# Reshaping a nanobody against clostridial thioredoxin reductase

The starting design was a 112-residue nanobody (VHH) modelled against thioredoxin reductase from Clostridia. All structures and effects on binding described here came from computer prediction, and none was measured in a laboratory.

Target sequence: MTDIVIIGGGPAGISAALTAAQRGKTSVIITSAPEDSLLWKAEKIDNYPGLPGITGKDLIAVLTKHAEGVGVKFIRGKALSIIPMGNRFGVSVGMDFVDCGAVILATGVARGKAFPGEKEFLGAGVSYCATCDGMLYREKNIAVIGLSAEAPEEAEFLRSIGCNVEYFDGKRAKKYEIKGAERVESLTADGESYPVDGVFILRAGVAPDTLLPGLETDKGHIRADAEMATNIPGVFAAGDCIGAPYQVPKAAGEGNIAGISAARYVESRAGE

Starting nanobody: EVQLVESGGGLVQAGGSLRLSCVASGILFRLTGQAWYRQPPGNERDWVATIFHRYIMYADSVKGRFTVSRDNAKNTLYLQMNSLEPEDTATYYCWDNRKNIWGQGTLVTVSS

Residues are numbered sequentially along each chain, rather than by an antibody convention.

The nanobody's CDR2 lay across target strands bearing Ile83, Met85 and Phe97, with framework residues Tyr37 and Trp47 alongside. CDR1 met the target's Gly123 loop and the helical residues Asp133 and Leu136. CDR3 touched target Ile83 and Pro213 and formed hydrogen bonds to Leu80, Ser81, Lys119 and Glu120.

Each candidate was made from the running best, initially this design, and compared with it. All changes were in the nanobody.

## p.Arg54Pro/p.Asn97His

Arg54 in CDR2 grazed target Met95 and Asp96, while Asn97 in CDR3 hydrogen-bonded to Ser81 and packed against Ile83. The calculation strongly disfavored the pair.

Pro54 made no lasting contact. His97 touched target Ser81, Ile82, Ile83 and Pro213 and bonded to the Ile82 backbone, but neighboring Arg98 lost its bonds to Leu80 and Ser81. Proline may have strained CDR2, or histidine displaced CDR3; their effects could not be separated.

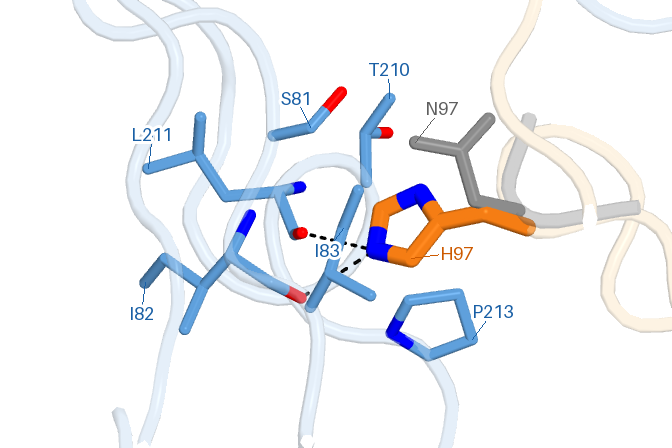
The p.Asn97His change near target Ser81, Ile82, Ile83 and Pro213, with the old side chain gray, the new one orange and target residues blue. The close-ups each come from a single predicted structure, whose polar contacts are dashed; the text goes by what most predictions agree on, which may be fewer bonds.

## p.Phe52Asn

Phe52 in CDR2 rested on target Ser92 and Phe97. With asparagine there, the candidate underperformed badly in silico.

Asn52 held no consistent contact, and nanobody Thr50 left target Ile83 as other contacts rearranged. A small amide was probably a poor cover for this largely nonpolar surface.

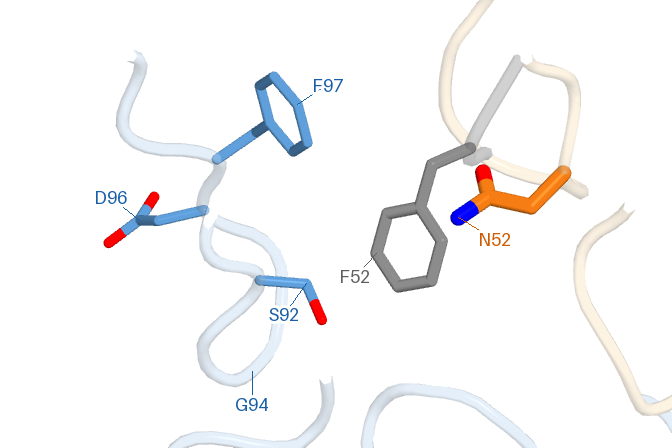
The p.Phe52Asn change beside target Ser92 and Phe97.

## p.Phe52Leu

Leucine next replaced the same ring over target Ser92 and Phe97. The calculation had no real preference, so phenylalanine stayed.

Leu52 packed against target Ile83 and Phe97. Together with the asparagine result, this suggested that hydrophobic bulk mattered more than aromaticity.

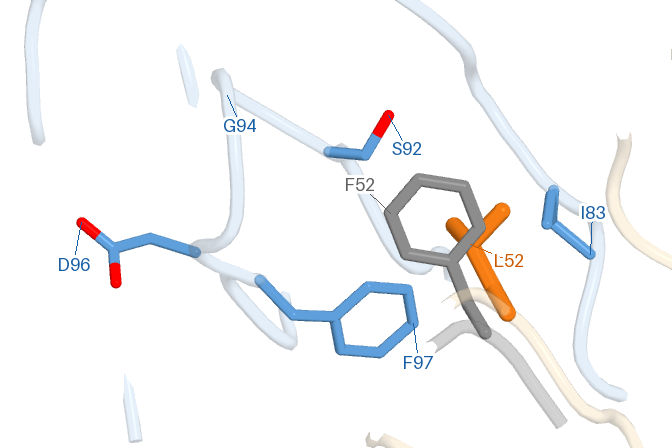
The p.Phe52Leu change among target Ile83, Ser92 and Phe97.

## p.Asn100Arg

Asn100 in CDR3 lay against target Pro213. Arginine at this position was disfavored by the calculation.

Arg100 kept that contact and bonded to the target's Asp209 backbone, while Arg98 lost its bond to Ser81. The long cation may have fitted poorly beside nanobody Arg98 and Lys99, already positively charged.

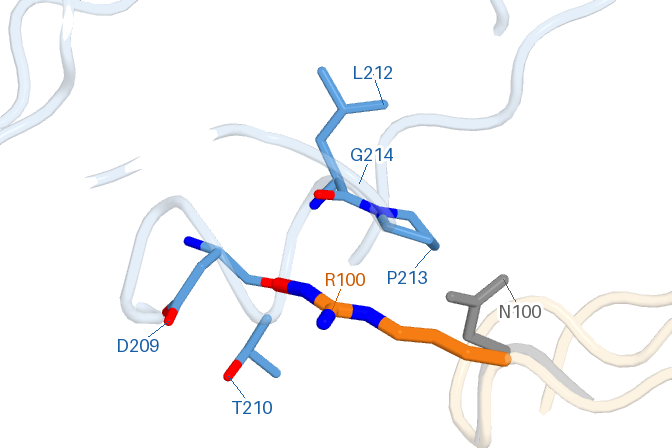
The p.Asn100Arg change near target Asp209 and Pro213.

## p.Leu28Lys

Leu28 in CDR1 formed a backbone-to-backbone hydrogen bond with target Gly123. The lysine candidate performed about equally in silico and was not retained.

Lys28 only brushed Gly123, and nanobody Arg98 lost its bonds to Leu80 and Ser81. Why these losses cost so little was unclear.

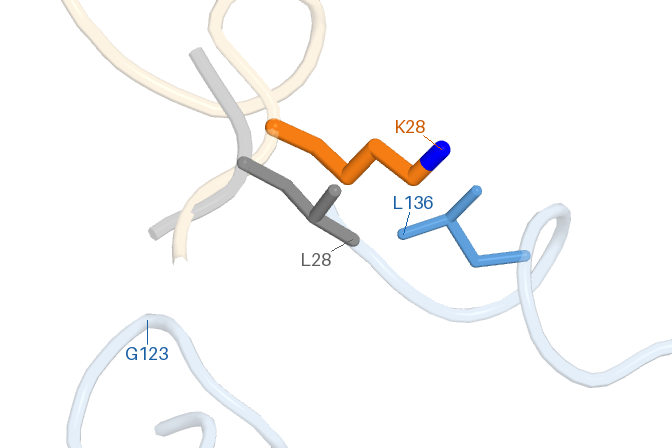
The p.Leu28Lys change near target Gly123 and Leu136.

## p.Arg30Gln

Arg30 in CDR1 made only glancing contact with target Leu136. The calculation favored glutamine, and this candidate became the running best.

Gln30 lightly touched target Asp133 and Leu136, which hardly explained the gain. A shorter, neutral side chain may simply have been easier to accommodate at the interface's edge.

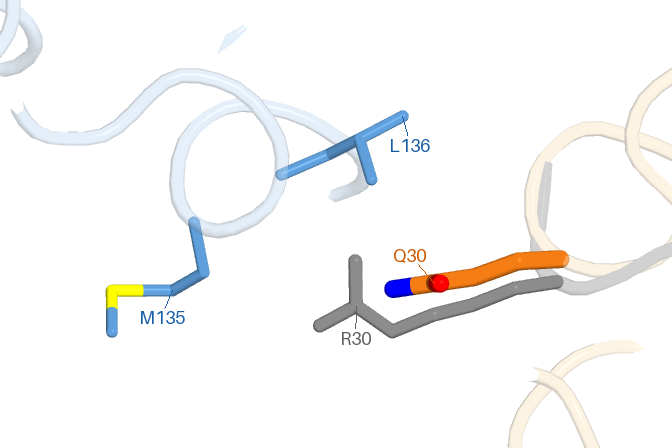
The p.Arg30Gln change beside target Met135 and Leu136.

## p.Leu31Gln

Leu31 in CDR1 packed against target Gly123, Asp133 and Leu136. Substituting glutamine made little difference in silico, and the running best stood.

Gln31 preserved all three contacts and added a hydrogen bond to Asp133. That bond perhaps just repaid the cost of removing the amide from water.

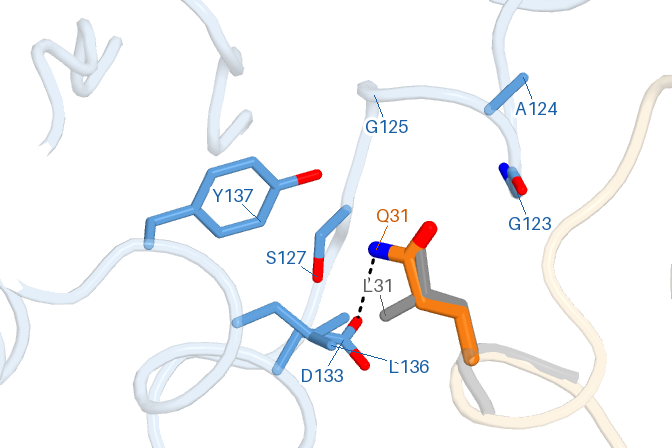
The p.Leu31Gln change among target Gly123, Asp133 and Leu136.

## p.Leu31Phe

Phenylalanine was then placed where Leu31 met target Gly123, Asp133 and Leu136. This candidate underperformed in silico.

Phe31 retained Asp133 and Leu136 but lost Gly123, and nanobody Arg98 lost a bond to the target's Thr210 backbone. The rigid ring probably fitted this site less readily than leucine or glutamine.

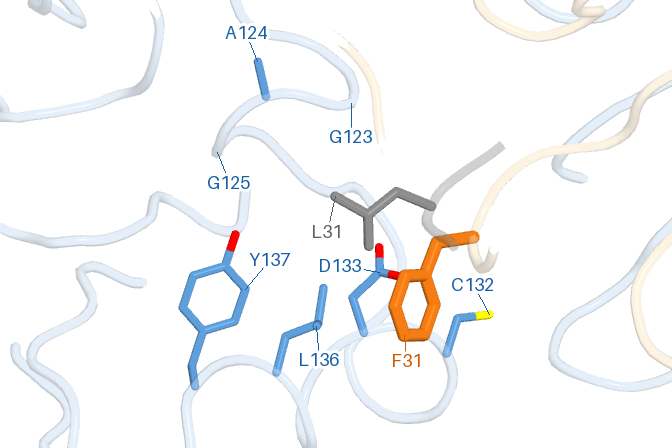
The p.Leu31Phe change near target Gly123, Asp133 and Leu136.

## p.Leu28Ile/p.Met57Tyr

In the running best, Leu28 bonded to target Gly123 and touched Arg183, while Met57 in CDR2 packed against Met85. The combination outperformed that design in silico, and both changes were carried forward.

Ile28 kept the backbone bond. Tyr57 spanned target Met85, Phe97 and Asp99, and nearby Tyr55 gained a hydrogen bond to Asp96, although nanobody Tyr37 lost its bond to Pro84. Broader coverage of the strands was a plausible benefit, but neither change was tested alone.

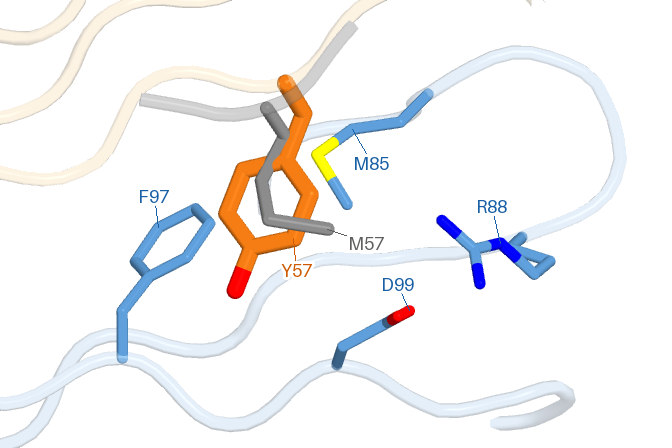
The p.Met57Tyr change over target Met85, Phe97 and Asp99.

## p.Thr50Asp

Thr50 in CDR2 sat against target Met85. Aspartate was heavily disfavored by the calculation.

Asp50 scarcely reached target Ile83, Pro84 and Met85, and CDR2 lost contacts with Met95, Asp96 and Asp99. A carboxylate facing nonpolar residues would give up water without gaining a charged partner, a likely source of the penalty.

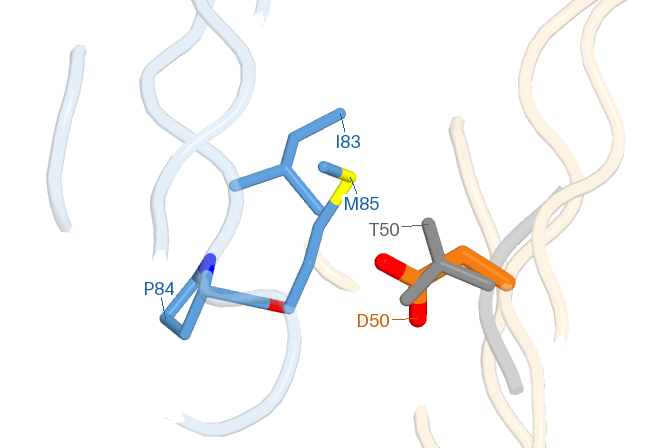
The p.Thr50Asp change facing target Ile83, Pro84 and Met85.

## p.Asn100Lys

Asn100, still against target Pro213, was changed to lysine. In silico, the candidate underperformed by a wide margin.

Lys100 remained on Pro213. Nanobody Arg98, however, exchanged its bonds to the Leu80 and Thr210 backbones for a salt bridge with Asp133, and Phe52 left Ile83. As with arginine, a third consecutive positive charge may have unsettled CDR3.

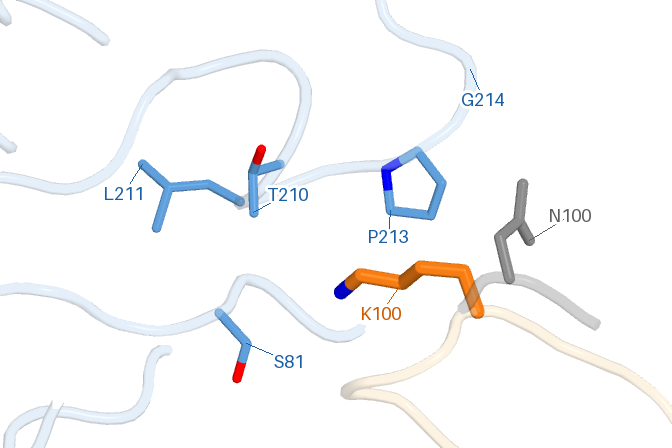
The p.Asn100Lys change near target Thr210 and Pro213.

## p.Leu31Met

By this stage, Leu31 touched only target Asp133 and Leu136. Methionine was favored by the calculation, giving a new running best.

Met31 held both contacts and also reached target Gly123, Gly125 and Ser127. Its unbranched chain could probably follow the glycine-rich loop more closely than leucine or phenylalanine, without the cost of burying glutamine's amide.

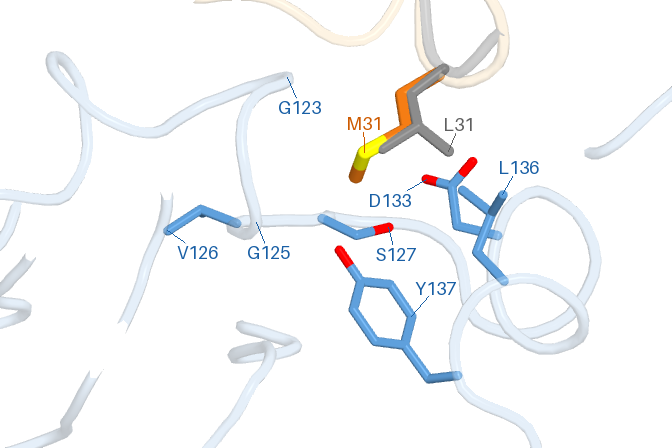
The p.Leu31Met change among target Gly123, Gly125, Ser127, Asp133 and Leu136.

## p.Tyr55Ile/p.Tyr57Phe

In CDR2, Tyr55 hydrogen-bonded to target Asp96 and packed against Asp96 and Phe97; Tyr57 covered Met85, Phe97 and Asp99. The double change underperformed in silico.

Phe57 kept all three partners, whereas Ile55 touched only Phe97. A salt bridge from nanobody Arg54 to Asp96 also disappeared. Losing hold of Asp96 was a plausible cause, though the missing hydroxyl at position 57 could have contributed.

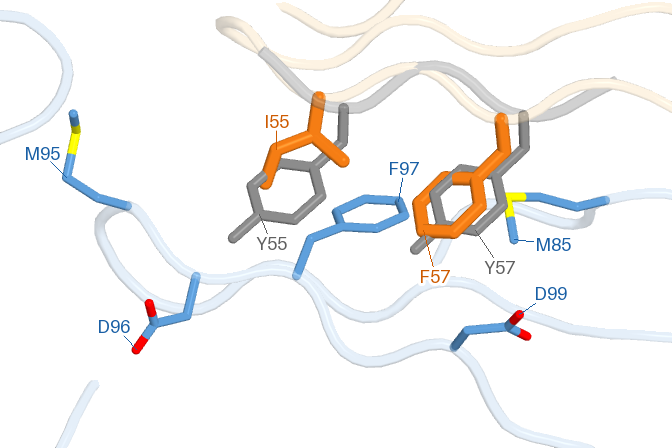
The p.Tyr55Ile/p.Tyr57Phe changes near target Met85, Asp96, Phe97 and Asp99.

## p.His53Tyr

His53 in CDR2 leaned on target Met95. The calculation disfavored tyrosine here.

Tyr53 instead touched target Cys132 and hydrogen-bonded to Asp133, while nanobody Tyr55 lost its bond to Asp96. Reaching these new partners may have drawn CDR2 out of its position on the strands.

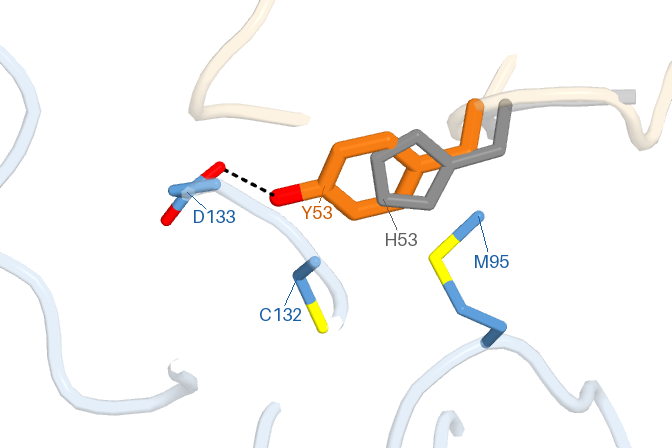
The p.His53Tyr change with target Met95, Cys132 and Asp133.

## p.Trp95Leu

Trp95 in CDR3 packed against target Ile83. Leucine was neither favored nor disfavored to any clear degree, and tryptophan remained.

Leu95 had no persistent target contact, while nanobody Arg98 gained a bond to Ser81. The tryptophan contact seemed dispensable, perhaps because nanobody Phe52 and Asn97 also covered Ile83.

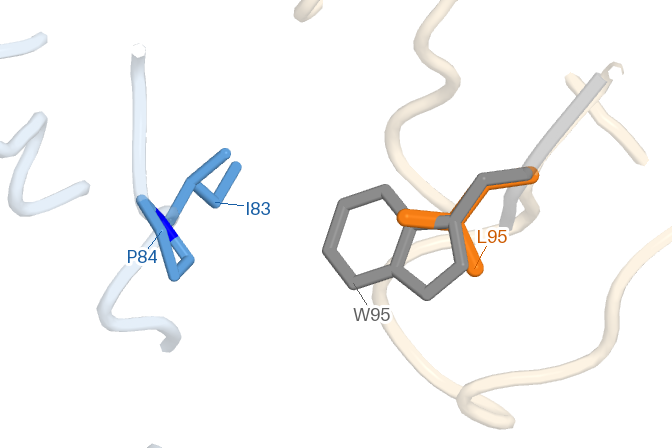
The p.Trp95Leu change beside target Ile83 and Pro84.

## p.Ile28Gln/p.Tyr55Leu

Ile28 bonded to the target's Gly123 backbone and touched Ala124 and Arg183; Tyr55 engaged Asp96 and Phe97. This candidate fell far below the running best in silico.

Gln28 kept the backbone bond and hydrogen-bonded to Arg183, but Leu55 retained only Phe97. The nanobody also lost its Arg54 salt bridge, its Tyr57 contact with Asp99 and its Arg98 bond to Thr210. Both replacements of Tyr55 thus coincided with releasing Asp96, suggesting a role for tyrosine, although each came with a second change.

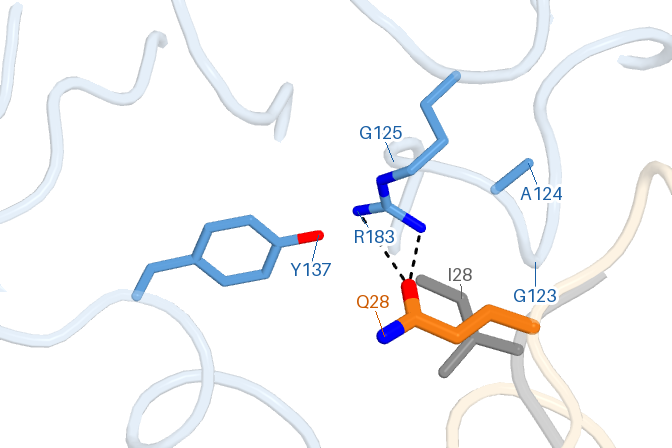
The p.Ile28Gln change near target Gly123, Ala124 and Arg183.

## p.Thr50Glu

Glutamate replaced Thr50 at its contact with target Met85. The calculation disfavored it sharply.

Glu50 was long enough to pack against both Ile83 and Met85. Since both acids fared so poorly, negative charge on this hydrophobic patch was a likelier problem than reach.

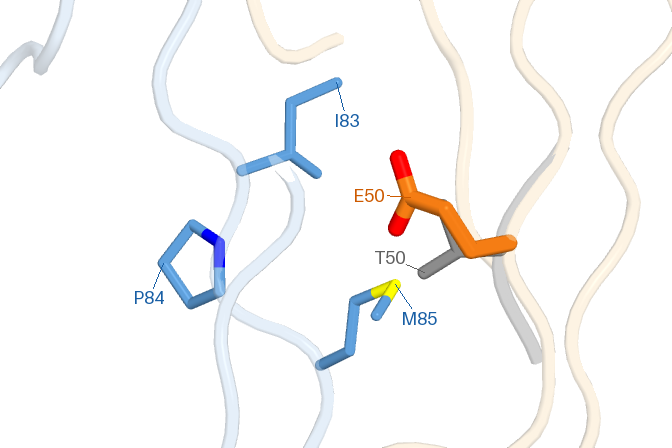
The p.Thr50Glu change against target Ile83, Pro84 and Met85.

## The final design

The best design overall carried p.Leu28Ile/p.Arg30Gln/p.Leu31Met/p.Met57Tyr. It greatly outperformed the starting nanobody in silico, and its interface was predicted with confidence.

Final nanobody: EVQLVESGGGLVQAGGSLRLSCVASGIIFQMTGQAWYRQPPGNERDWVATIFHRYIYYADSVKGRFTVSRDNAKNTLYLQMNSLEPEDTATYYCWDNRKNIWGQGTLVTVSS

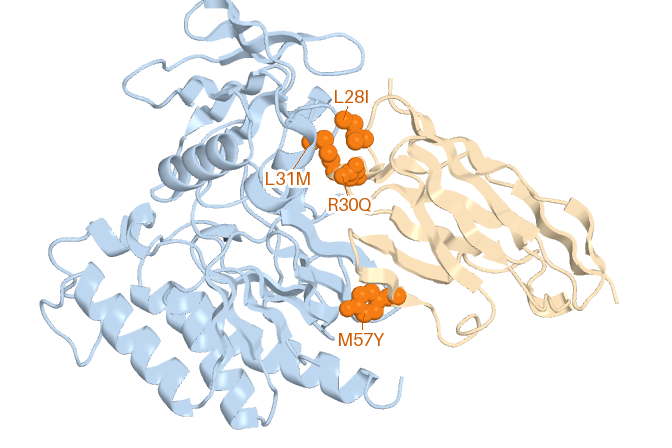
The final complex, with the target pale blue, the nanobody pale orange and side chains that differ from the start as orange spheres.

## What this target wants from a binder

On the strand surface formed by target Ile83, Met85 and Phe97, the predictions favored nonpolar coverage: phenylalanine or leucine at nanobody position 52, and threonine over either acid at 50. Tyrosine at 55 and 57 extended that coverage to target Asp96 and Asp99, with Arg54 supplying a salt bridge, although the evidence for these residues came from paired changes. Histidine was preferred to tyrosine at 53.

Between the target's Gly123 loop and Leu136, the predictions favored flexible, nonpolar methionine at nanobody position 31, with glutamine preferred to arginine at 30. Position 28 contributed a backbone hydrogen bond and tolerated lysine.

In CDR3, Arg98 and Lys99 bonded to target backbone at Leu80, Thr210, Lys119, Glu120 and Leu122, though neither was varied. Position 95 tolerated leucine, and neutral asparagine was favored at 100, beside target Pro213.

The predictions argued against acids at 50, a small polar residue at 52, a bulky ring at 31 and added positive charge at 100. They generally favored close, chemically matched packing, and an extra hydrogen bond was no guarantee of better predicted binding.